# Fitting an antibody to a Vibrionaceae phage protein

How can an antibody cover a helical surface where oily side chains lie among charged ones? Burying hydrocarbon is generally favorable, but stripping water from a charge is costly unless a partner replaces it. Our target, a phage protein from Vibrionaceae, poses this problem.

Target sequence: MSEIIEQIEWLKRQFSSEAKKVRTNARERINYTYYKRVIENTKRKHPNDPLLDGLDVLLFEFYMLAEEYNG

Starting antibody Fv: VH: EVQLLESGGGLVQPGGSLRLSCAASGFTISSYSMSWVRQAPGKGLEWVSAIFVRGGRTYYADSVKGRFTISRDNSKNTLYLQMNSLRAEDTAVYYCAKRPSGDNLQSFWGQGTLVTVSS VL: DIQMTQSPSSLSASVGDRVTITCRASQSIYIKLNWYQQKPGKAPKLLIYAAKFLQSGVPSRFSGSGSGTDFTLTISSLQPEDFATYYCQQPSLSQSTFGQGTKVEIK

Here is the predicted structure of the unmutated complex.
């Protein structure tokens, strides 16, 4: 399985976990900067790969989730 | 079925006040950030205000800052916009909206309520 | 404040034509850009989120592209029901802004 596919699947699991935590516990926050860095590093390693769209969707979803719950 | 239903619009003189309500059904308003967007007759969309999921944090367009207050009552599943010191340029259809969020990218809009500010 | 500038302000096209609408942000917004369709007397409808991803139920003739400051909405084969005004939006919760709109008229 390619590194990009593995990274996408890992990020999907992290997104689900983060969403559950922030919806069930008012003290939880999303470390958006961490996920942004992970995605940016992956994109740097694999420029122009068509699978990068999956990372862009995830980064947007992380951004929106963090904006909703971090304040 | 999700519905957003605005009410409270009407005719008011400059300097007056109105309170808009947006009753939500089919989803829990406290789970999402909510916003007000207005549209003057024949004009484009203008974002007015938003309230974050974790209540208390609010934001306003510069054109309404200090005059408008967004709030919600989670027990009534209702969003509010208190509009004070109304001006002619506030004349618009006011929509309440659930914007796309990180774990629910659907967008829901009410059908709007008309506010007319005229002497 | 991030200004969003759409071009053109209006256009007329025939059924079947390819239609392109552009939106420029005054500073980089990455892919944080939505597109809405609004028909007369109706609330706006979300078509595209994150610059290029179709909302559920939107016909595949709609597509979006771009990142940074320059964004494009394309209708590959214009249909009669596509008569509407289209808006781009940068969707920040603390200061969202819409483009001024592009009215699409069917000849």
């Amino acid at each position: 399985m390619s590194e990009i596919i593995e990274q996408i699947e890992w990020l999907k699991r992290q997104f689900s976990s983060e969403a559950k935590k922030v919806r069930t516990n008012a003290r939880e926050r999303i470390n958006y900067t961490y996920y942004k860095r992970v995605i940016e590093n992956t994109k740097r390693k694999h420029p122009n790969d068509p699978l990068l769209d999956g990372l862009d969707v995830l980064l947007f979803e992380f951004y929106m989730l963090a904006e909703e719950y971090n304040g | 079925e999700v519905q957003l239903l605005e009410s409270g619009g009407g005719l008011v003189q400059p300097g007056g006040s109105l309170r808009l309500s947006c009753a939500a059904s089919g989803f829990t308003i406290s789970s999402y950030s909510m916003s007000w967007v207005r549209q003057a007759p024949g004009k484009g969309l203008e974002w007015v205000s938003a309230i974050f999921v974790r209540g208390g944090r609010t934001y306003y367009a510069d054109s309404v800052k200090g005059r408008f207050t967004i709030s919600r009552d989670n027990s009534k599943n209702t969003l509010y916009l208190q509009m004070n010191s109304l001006r002619a340029e506030d004349t618009a259809v006011y929509y309440c909206a659930k914007r796309p969020s990180g774990d629910n990218l659907q967008s829901f809009w009410g059908q709007g309520t008309l506010v007319t500010v005229s002497s | 404040d991030i200004q969003m500038t759409q071009s053109p302000s209006s256009l007329s096209a025939s059924v079947g034509d390819r239609v392109t609408i552009t939106c420029r942000a005054s500073q980089s917004i990455y892919i944080k850009l939505n597109w809405y369709q609004q028909k007369p007397g109706k609330a706006p409808k979300l078509l595209i989120y994150a610059a290029k991803f179709l909302q559920s139920g939107v016909p595949s003739r709609f597509s979006g592209s771009g990142s940074g400051t320059d964004f494009t909405l394309t209708i590959s084969s214009l249909q009669p029901e596509d008569f509407a005004t289209y808006y781009c939006q940068q969707p920040s919760l603390s200061q969202s802004t819409f483009g001024q709109g592009t009215k699409v008229e069917i000849k």

All structures and binding outcomes here are computer predictions, not measurements. HC and LC mark the antibody's heavy and light chains, and residues without either label belong to the target. Numbering is sequential along each chain. Each variant is built on, and compared with, the current lead, initially the starting antibody.

## The target's C-terminus and Phe60

What does HC R57F do in CDR-H2?

Prediction: It is expected to diminish binding. HC Arg57 hydrogen-bonds to the backbone of the terminal Gly71, which a phenyl ring cannot do. That may explain the loss, although the variant cannot be placed reliably on the target.

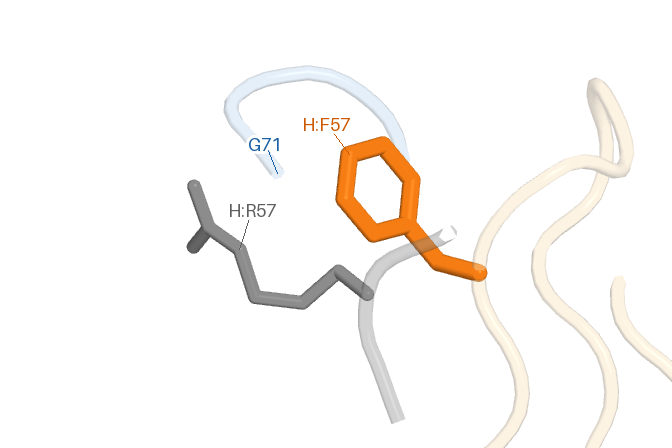
HC R57F beside Gly71, with the old side chain gray, the new one orange and the target blue. Dashes in these pictures mark polar contacts in a single prediction; the discussion ignores those that don't recur across predictions.

How does HC F52K fare in the same loop?

Prediction: The variant is expected to be a stronger binder and becomes the current lead. HC Phe52 rests against Gly71, whereas lysine lies along Glu68 and Tyr69 and hydrogen-bonds to the Asn70 backbone. A flexible, positive donor plausibly suits this acidic helix end. Nearby, HC Arg54 trades a hydrogen bond to the Ala26 backbone for one to Asn25.

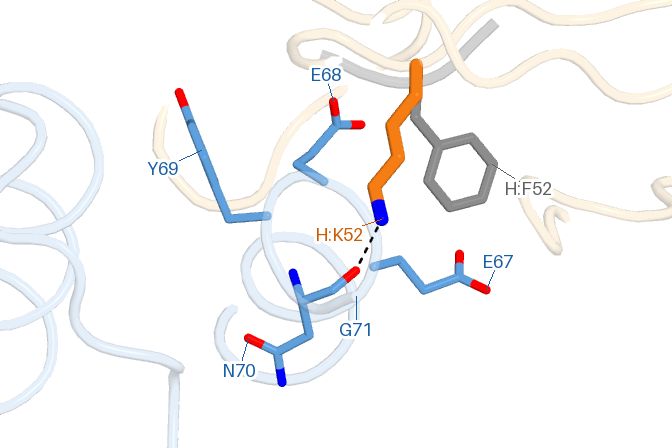
HC F52K with the target stretch from Glu67 to Gly71.

What follows from the framework substitution LC Y49D?

Prediction: A much weaker binder is expected, so the lead stands. LC Tyr49 lies against Phe60, and the variant yields no dependable structure. Aspartate probably removes aromatic packing while forcing a charge against a nonpolar surface.

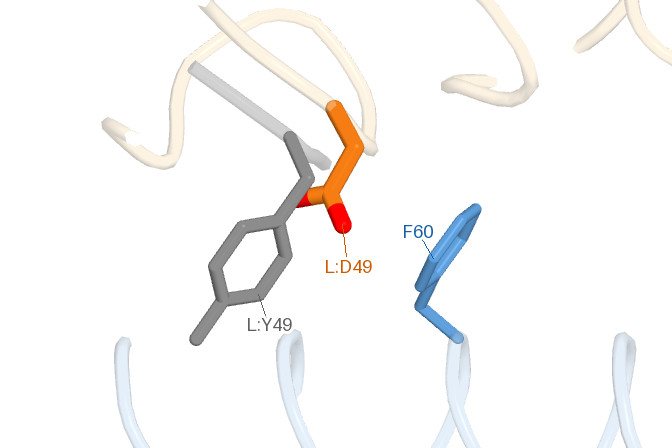
LC Y49D next to Phe60.

## CDR-H3 and its neighboring loops

What happens with HC R54M/R99K?

Prediction: The pair is predicted to diminish binding and is dropped. HC Arg54 hydrogen-bonds to Asn25 and the Val22 backbone and touches Tyr69, while methionine only grazes Val22 and Arg23. HC Arg99 meets Met64 and forms salt bridges with Glu67 and Glu68, while lysine finds no lasting partner. Either loss could be responsible.

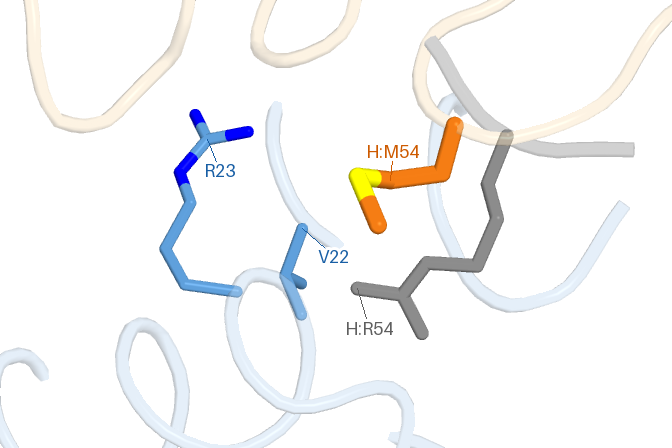
HC R54M near Val22 and Arg23, with the old binder overlaid on the new pose.

How does HC G102L/LC I31H compare?

Prediction: This variant is expected to be a weaker binder, leaving the lead unchanged. HC Gly102 scarcely reaches the target, while leucine contacts Phe15 and Glu61. LC Ile31 leans on Asp56, while histidine bonds to that residue's backbone and meets Leu59 and Phe60. However, HC Asp103 loses Phe15, and LC Tyr30 loses a hydrogen bond to Asp56. The new side chains may displace their neighbors, but neither can be blamed alone.

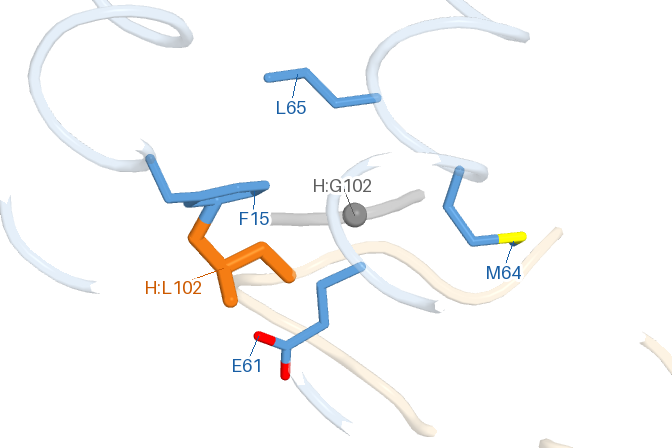
HC G102L among Phe15, Glu61, Met64 and Leu65.

And HC G102A/LC Y30D?

Prediction: Together they are predicted to boost binding, and both enter the lead. Alanine sets a methyl group against Phe15 and Leu65, which glycine only skims. LC Tyr30 gives up Leu59 and hydrogen bonds to Lys43 and Asp56, while its replacement forms a salt bridge with Lys36. Elsewhere, HC Leu105 replaces HC Arg99 against Met64, and HC Asp103 again loses Phe15. Snug nonpolar packing, the new charge pair or both could account for the gain.

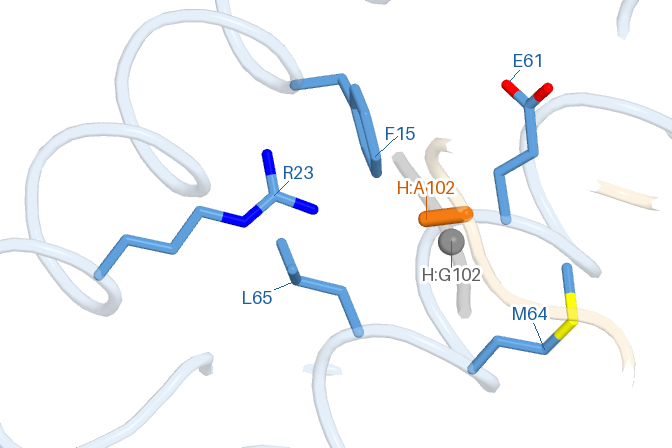
HC G102A with Phe15, Leu65 and neighboring target residues.

## Around Tyr63 and Glu67

What is the effect of LC L93P in CDR-L3?

Prediction: Binding is predicted to diminish, so leucine stays. Both side chains touch Glu67, but proline loses the backbone hydrogen bond to it, probably because it has no amide hydrogen to donate. The salt bridge from HC Arg99 to Glu67 also disappears.

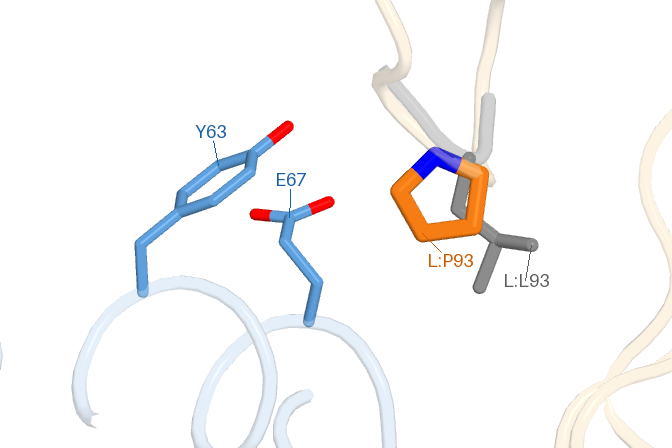
LC L93P beside Tyr63 and Glu67.

What does the charge reversal LC K32E do in CDR-L1?

Prediction: It gives an expected weaker binder and is not kept. Glutamate retains lysine's contact with Tyr63 and adds a hydrogen bond to the target's Tyr32, but HC Arg99 loses Glu67. One new bond may not repay the cost of bringing a carboxylate to this aromatic patch on an acidic helix.

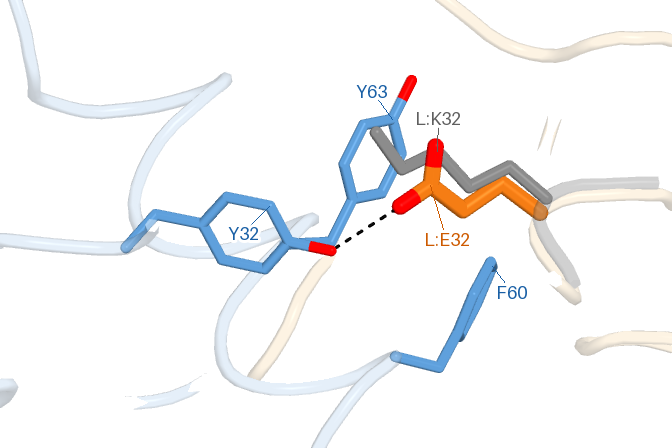
LC K32E with the target's Tyr32, Phe60 and Tyr63.

## Around Glu68 and the rim

Does HC S101A alter binding?

Prediction: Little change is expected, and the lead stands. Serine and alanine both merely brush Met64 and Glu68, so the hydroxyl seems to contribute little.

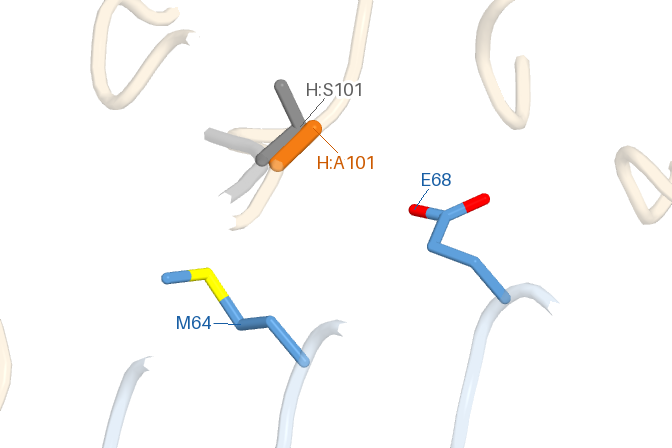
HC S101A near Met64 and Glu68.

What comes of HC D103E/LC I31T?

Prediction: Binding is predicted to hold level, and neither substitution is retained. Glutamate preserves aspartate's salt bridge with Arg23 and adds packing against it, while threonine loses isoleucine's contact with Asp56. The two effects may be small, or they may cancel.

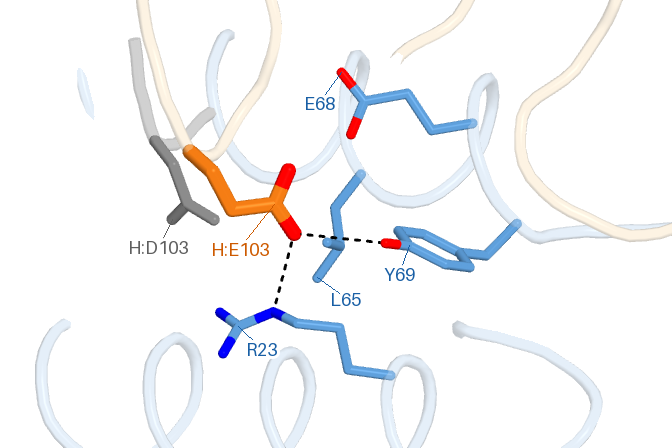
HC D103E with Arg23, Leu65, Glu68 and Tyr69.

How does HC S33Y fare in CDR-H1?

Prediction: It is predicted to diminish binding and is set aside. In this lead, serine lightly touches Glu68, and tyrosine makes no persistent contact. The contacts do not explain the loss, though the ring may crowd neighboring loops.

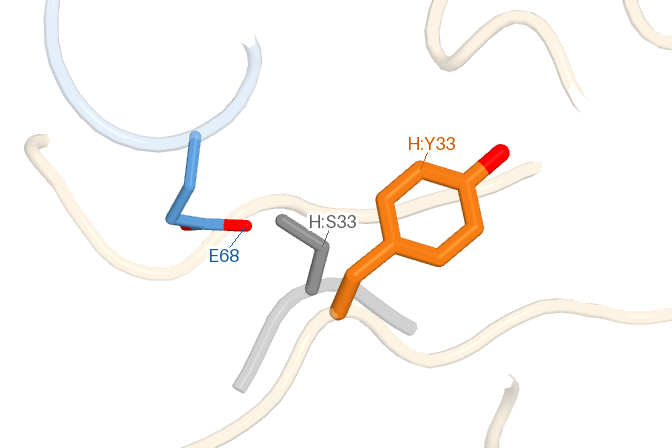
HC S33Y near Glu68.

What about LC S92M in CDR-L3?

Prediction: A comparable binder is expected, so serine stays. Both residues only graze Tyr63 and Glu67, and the longer side chain apparently finds nothing more to grip.

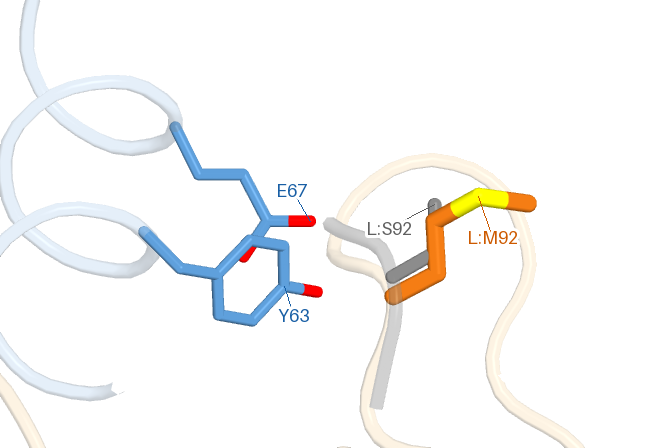
LC S92M beside Tyr63 and Glu67.

What does HC R57N do?

Prediction: It is expected to leave binding about the same, and arginine remains. In the current lead HC Arg57 hardly reaches Gly71, so asparagine, with no stable contact, probably has little to lose. The earlier phenylalanine differs both in being nonpolar and in replacing an arginine that is hydrogen-bonded.

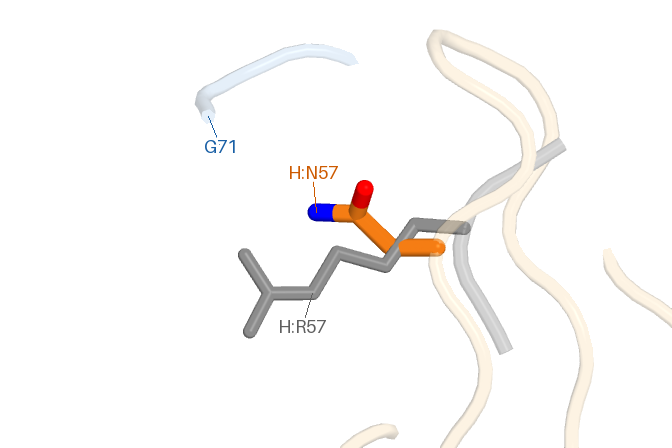
HC R57N near Gly71.

## The surface beneath CDR-L1

How does LC K32I compare?

Prediction: It is predicted to boost binding and joins the lead. Lysine contacts Tyr63 alone, whereas isoleucine spans Phe60 and Tyr63. These rings seem to prefer hydrocarbon to either charge tried here. Across the interface, Glu68 gains hydrogen bonds from HC Ser33 and a salt bridge from HC Arg99, although HC Leu105 leaves Met64.

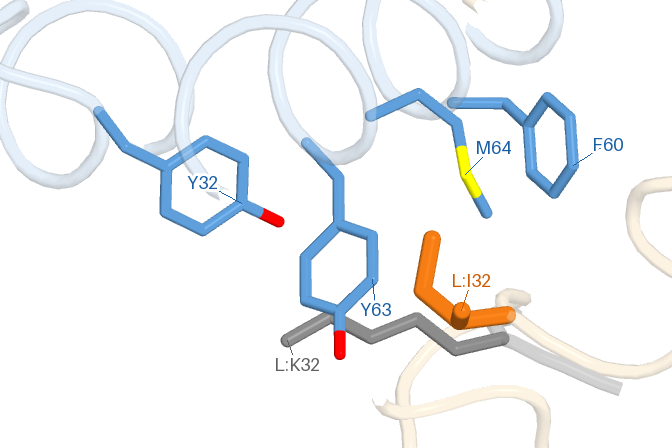
LC K32I among the target's Tyr32, Phe60, Tyr63 and Met64.

What happens when LC D30Y restores the original residue?

Prediction: No clear change in binding is expected, so aspartate stays. Aspartate pairs with Lys36 but sits near the like charge of Glu40. Tyrosine instead lies against Lys36 and Leu59 and hydrogen-bonds to Lys43. This even trade suggests that HC Ala102 drives the earlier paired gain, though the background has since changed.

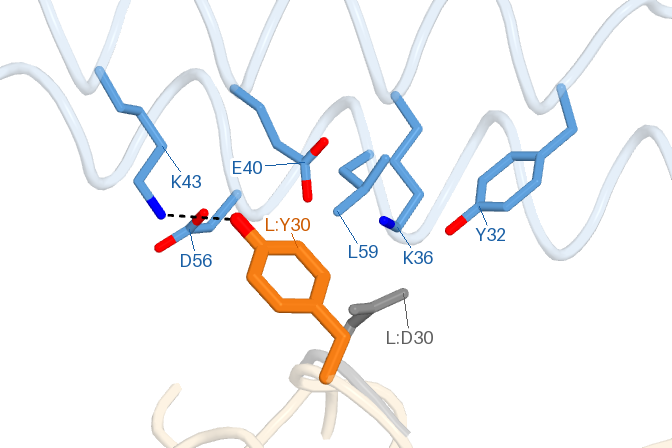
LC D30Y with Lys36, Glu40, Lys43, Leu59 and their neighbors.

## CDR-H1 and CDR-H3

What results from HC S33G/R99Y?

Prediction: A stronger binder is expected, and both substitutions carry forward. Glycine gives up serine's hydrogen bonds to Glu68. Tyrosine makes no lasting target contact, forfeiting arginine's packing with Met64 and its salt bridges to Glu67 and Glu68. Meanwhile, HC Lys52 gains a hydrogen bond to the Glu67 backbone, and HC Val53 replaces HC Arg54 in a main-chain bond with Glu68. The pair may let CDR-H2 settle better on the helix end, but the credit cannot be divided.

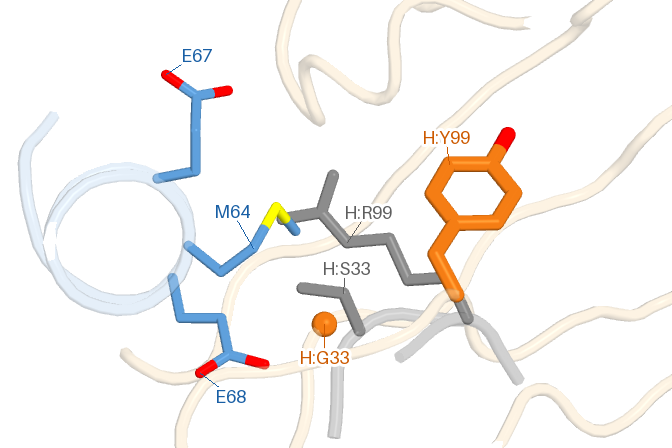
HC S33G/R99Y near Met64, Glu67 and Glu68.

Does HC N104D make a difference?

Prediction: Binding is predicted to stay much the same, and the lead is kept. Neither residue engages the target steadily, so the added charge probably lies too far away to matter.

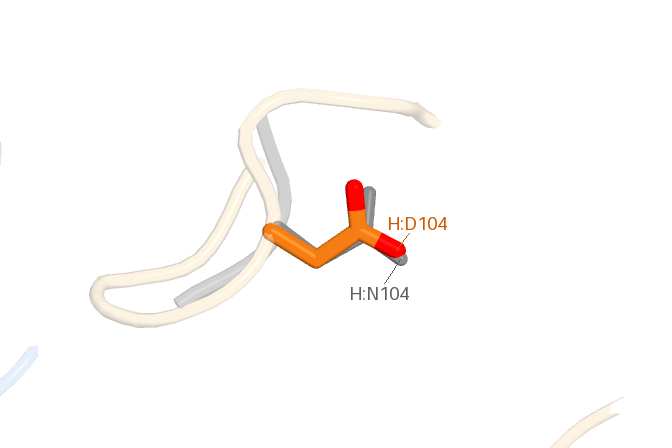
HC N104D, with no target residue close enough to draw.

## The whole interface

The best design carries HC S33G/F52K/R99Y/G102A and LC Y30D/K32I. It is expected to be a far stronger binder than the starting antibody, and its interface is modelled with confidence.

Final sequences: VH: EVQLLESGGGLVQPGGSLRLSCAASGFTISSYGMSWVRQAPGKGLEWVSAIKVRGGRTYYADSVKGRFTISRDNSKNTLYLQMNSLRAEDTAVYYCAKYPSADNLQSFWGQGTLVTVSS VL: DIQMTQSPSSLSASVGDRVTITCRASQSIDIILNWYQQKPGKAPKLLIYAAKFLQSGVPSRFSGSGSGTDFTLTISSLQPEDFATYYCQQPSLSQSTFGQGTKVEIK

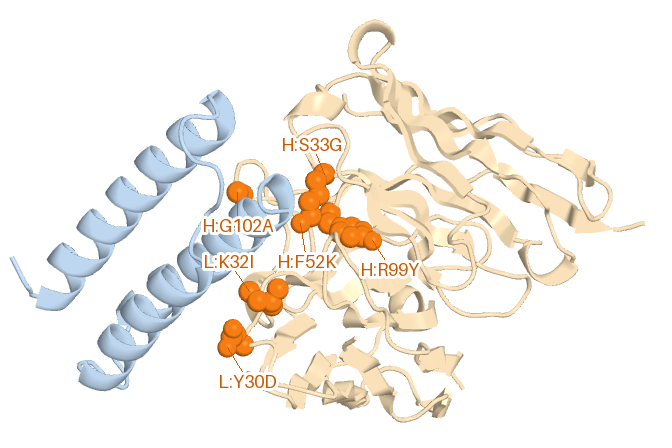
The final complex, with the target pale blue, the antibody pale orange and the substituted side chains as orange spheres.

The predictions favor a nonpolar center, with LC Tyr49 and LC Ile32 against Phe60, the latter also covering Tyr63. Beside Phe15 and Leu65, they point to a small side chain such as HC Ala102. At the helix end and the adjoining loop, they favor long hydrogen-bond donors that reach target backbone, namely HC Lys52 and probably HC Arg54. The main chains of HC Val53 and LC Leu93 add bonds to Glu68 and Glu67, respectively. Complementary charges line the edge, where HC Asp103 meets Arg23 and LC Lys52 meets Asp53 and Asp56, though neither pairing is tested by removal.

The predictions disfavor charge against the aromatic patch, proline at LC position 93, and aromatic rings at HC positions 33 and 57. They also caution against judging a variant by its salt bridges, since the best design gives up those of HC Arg99.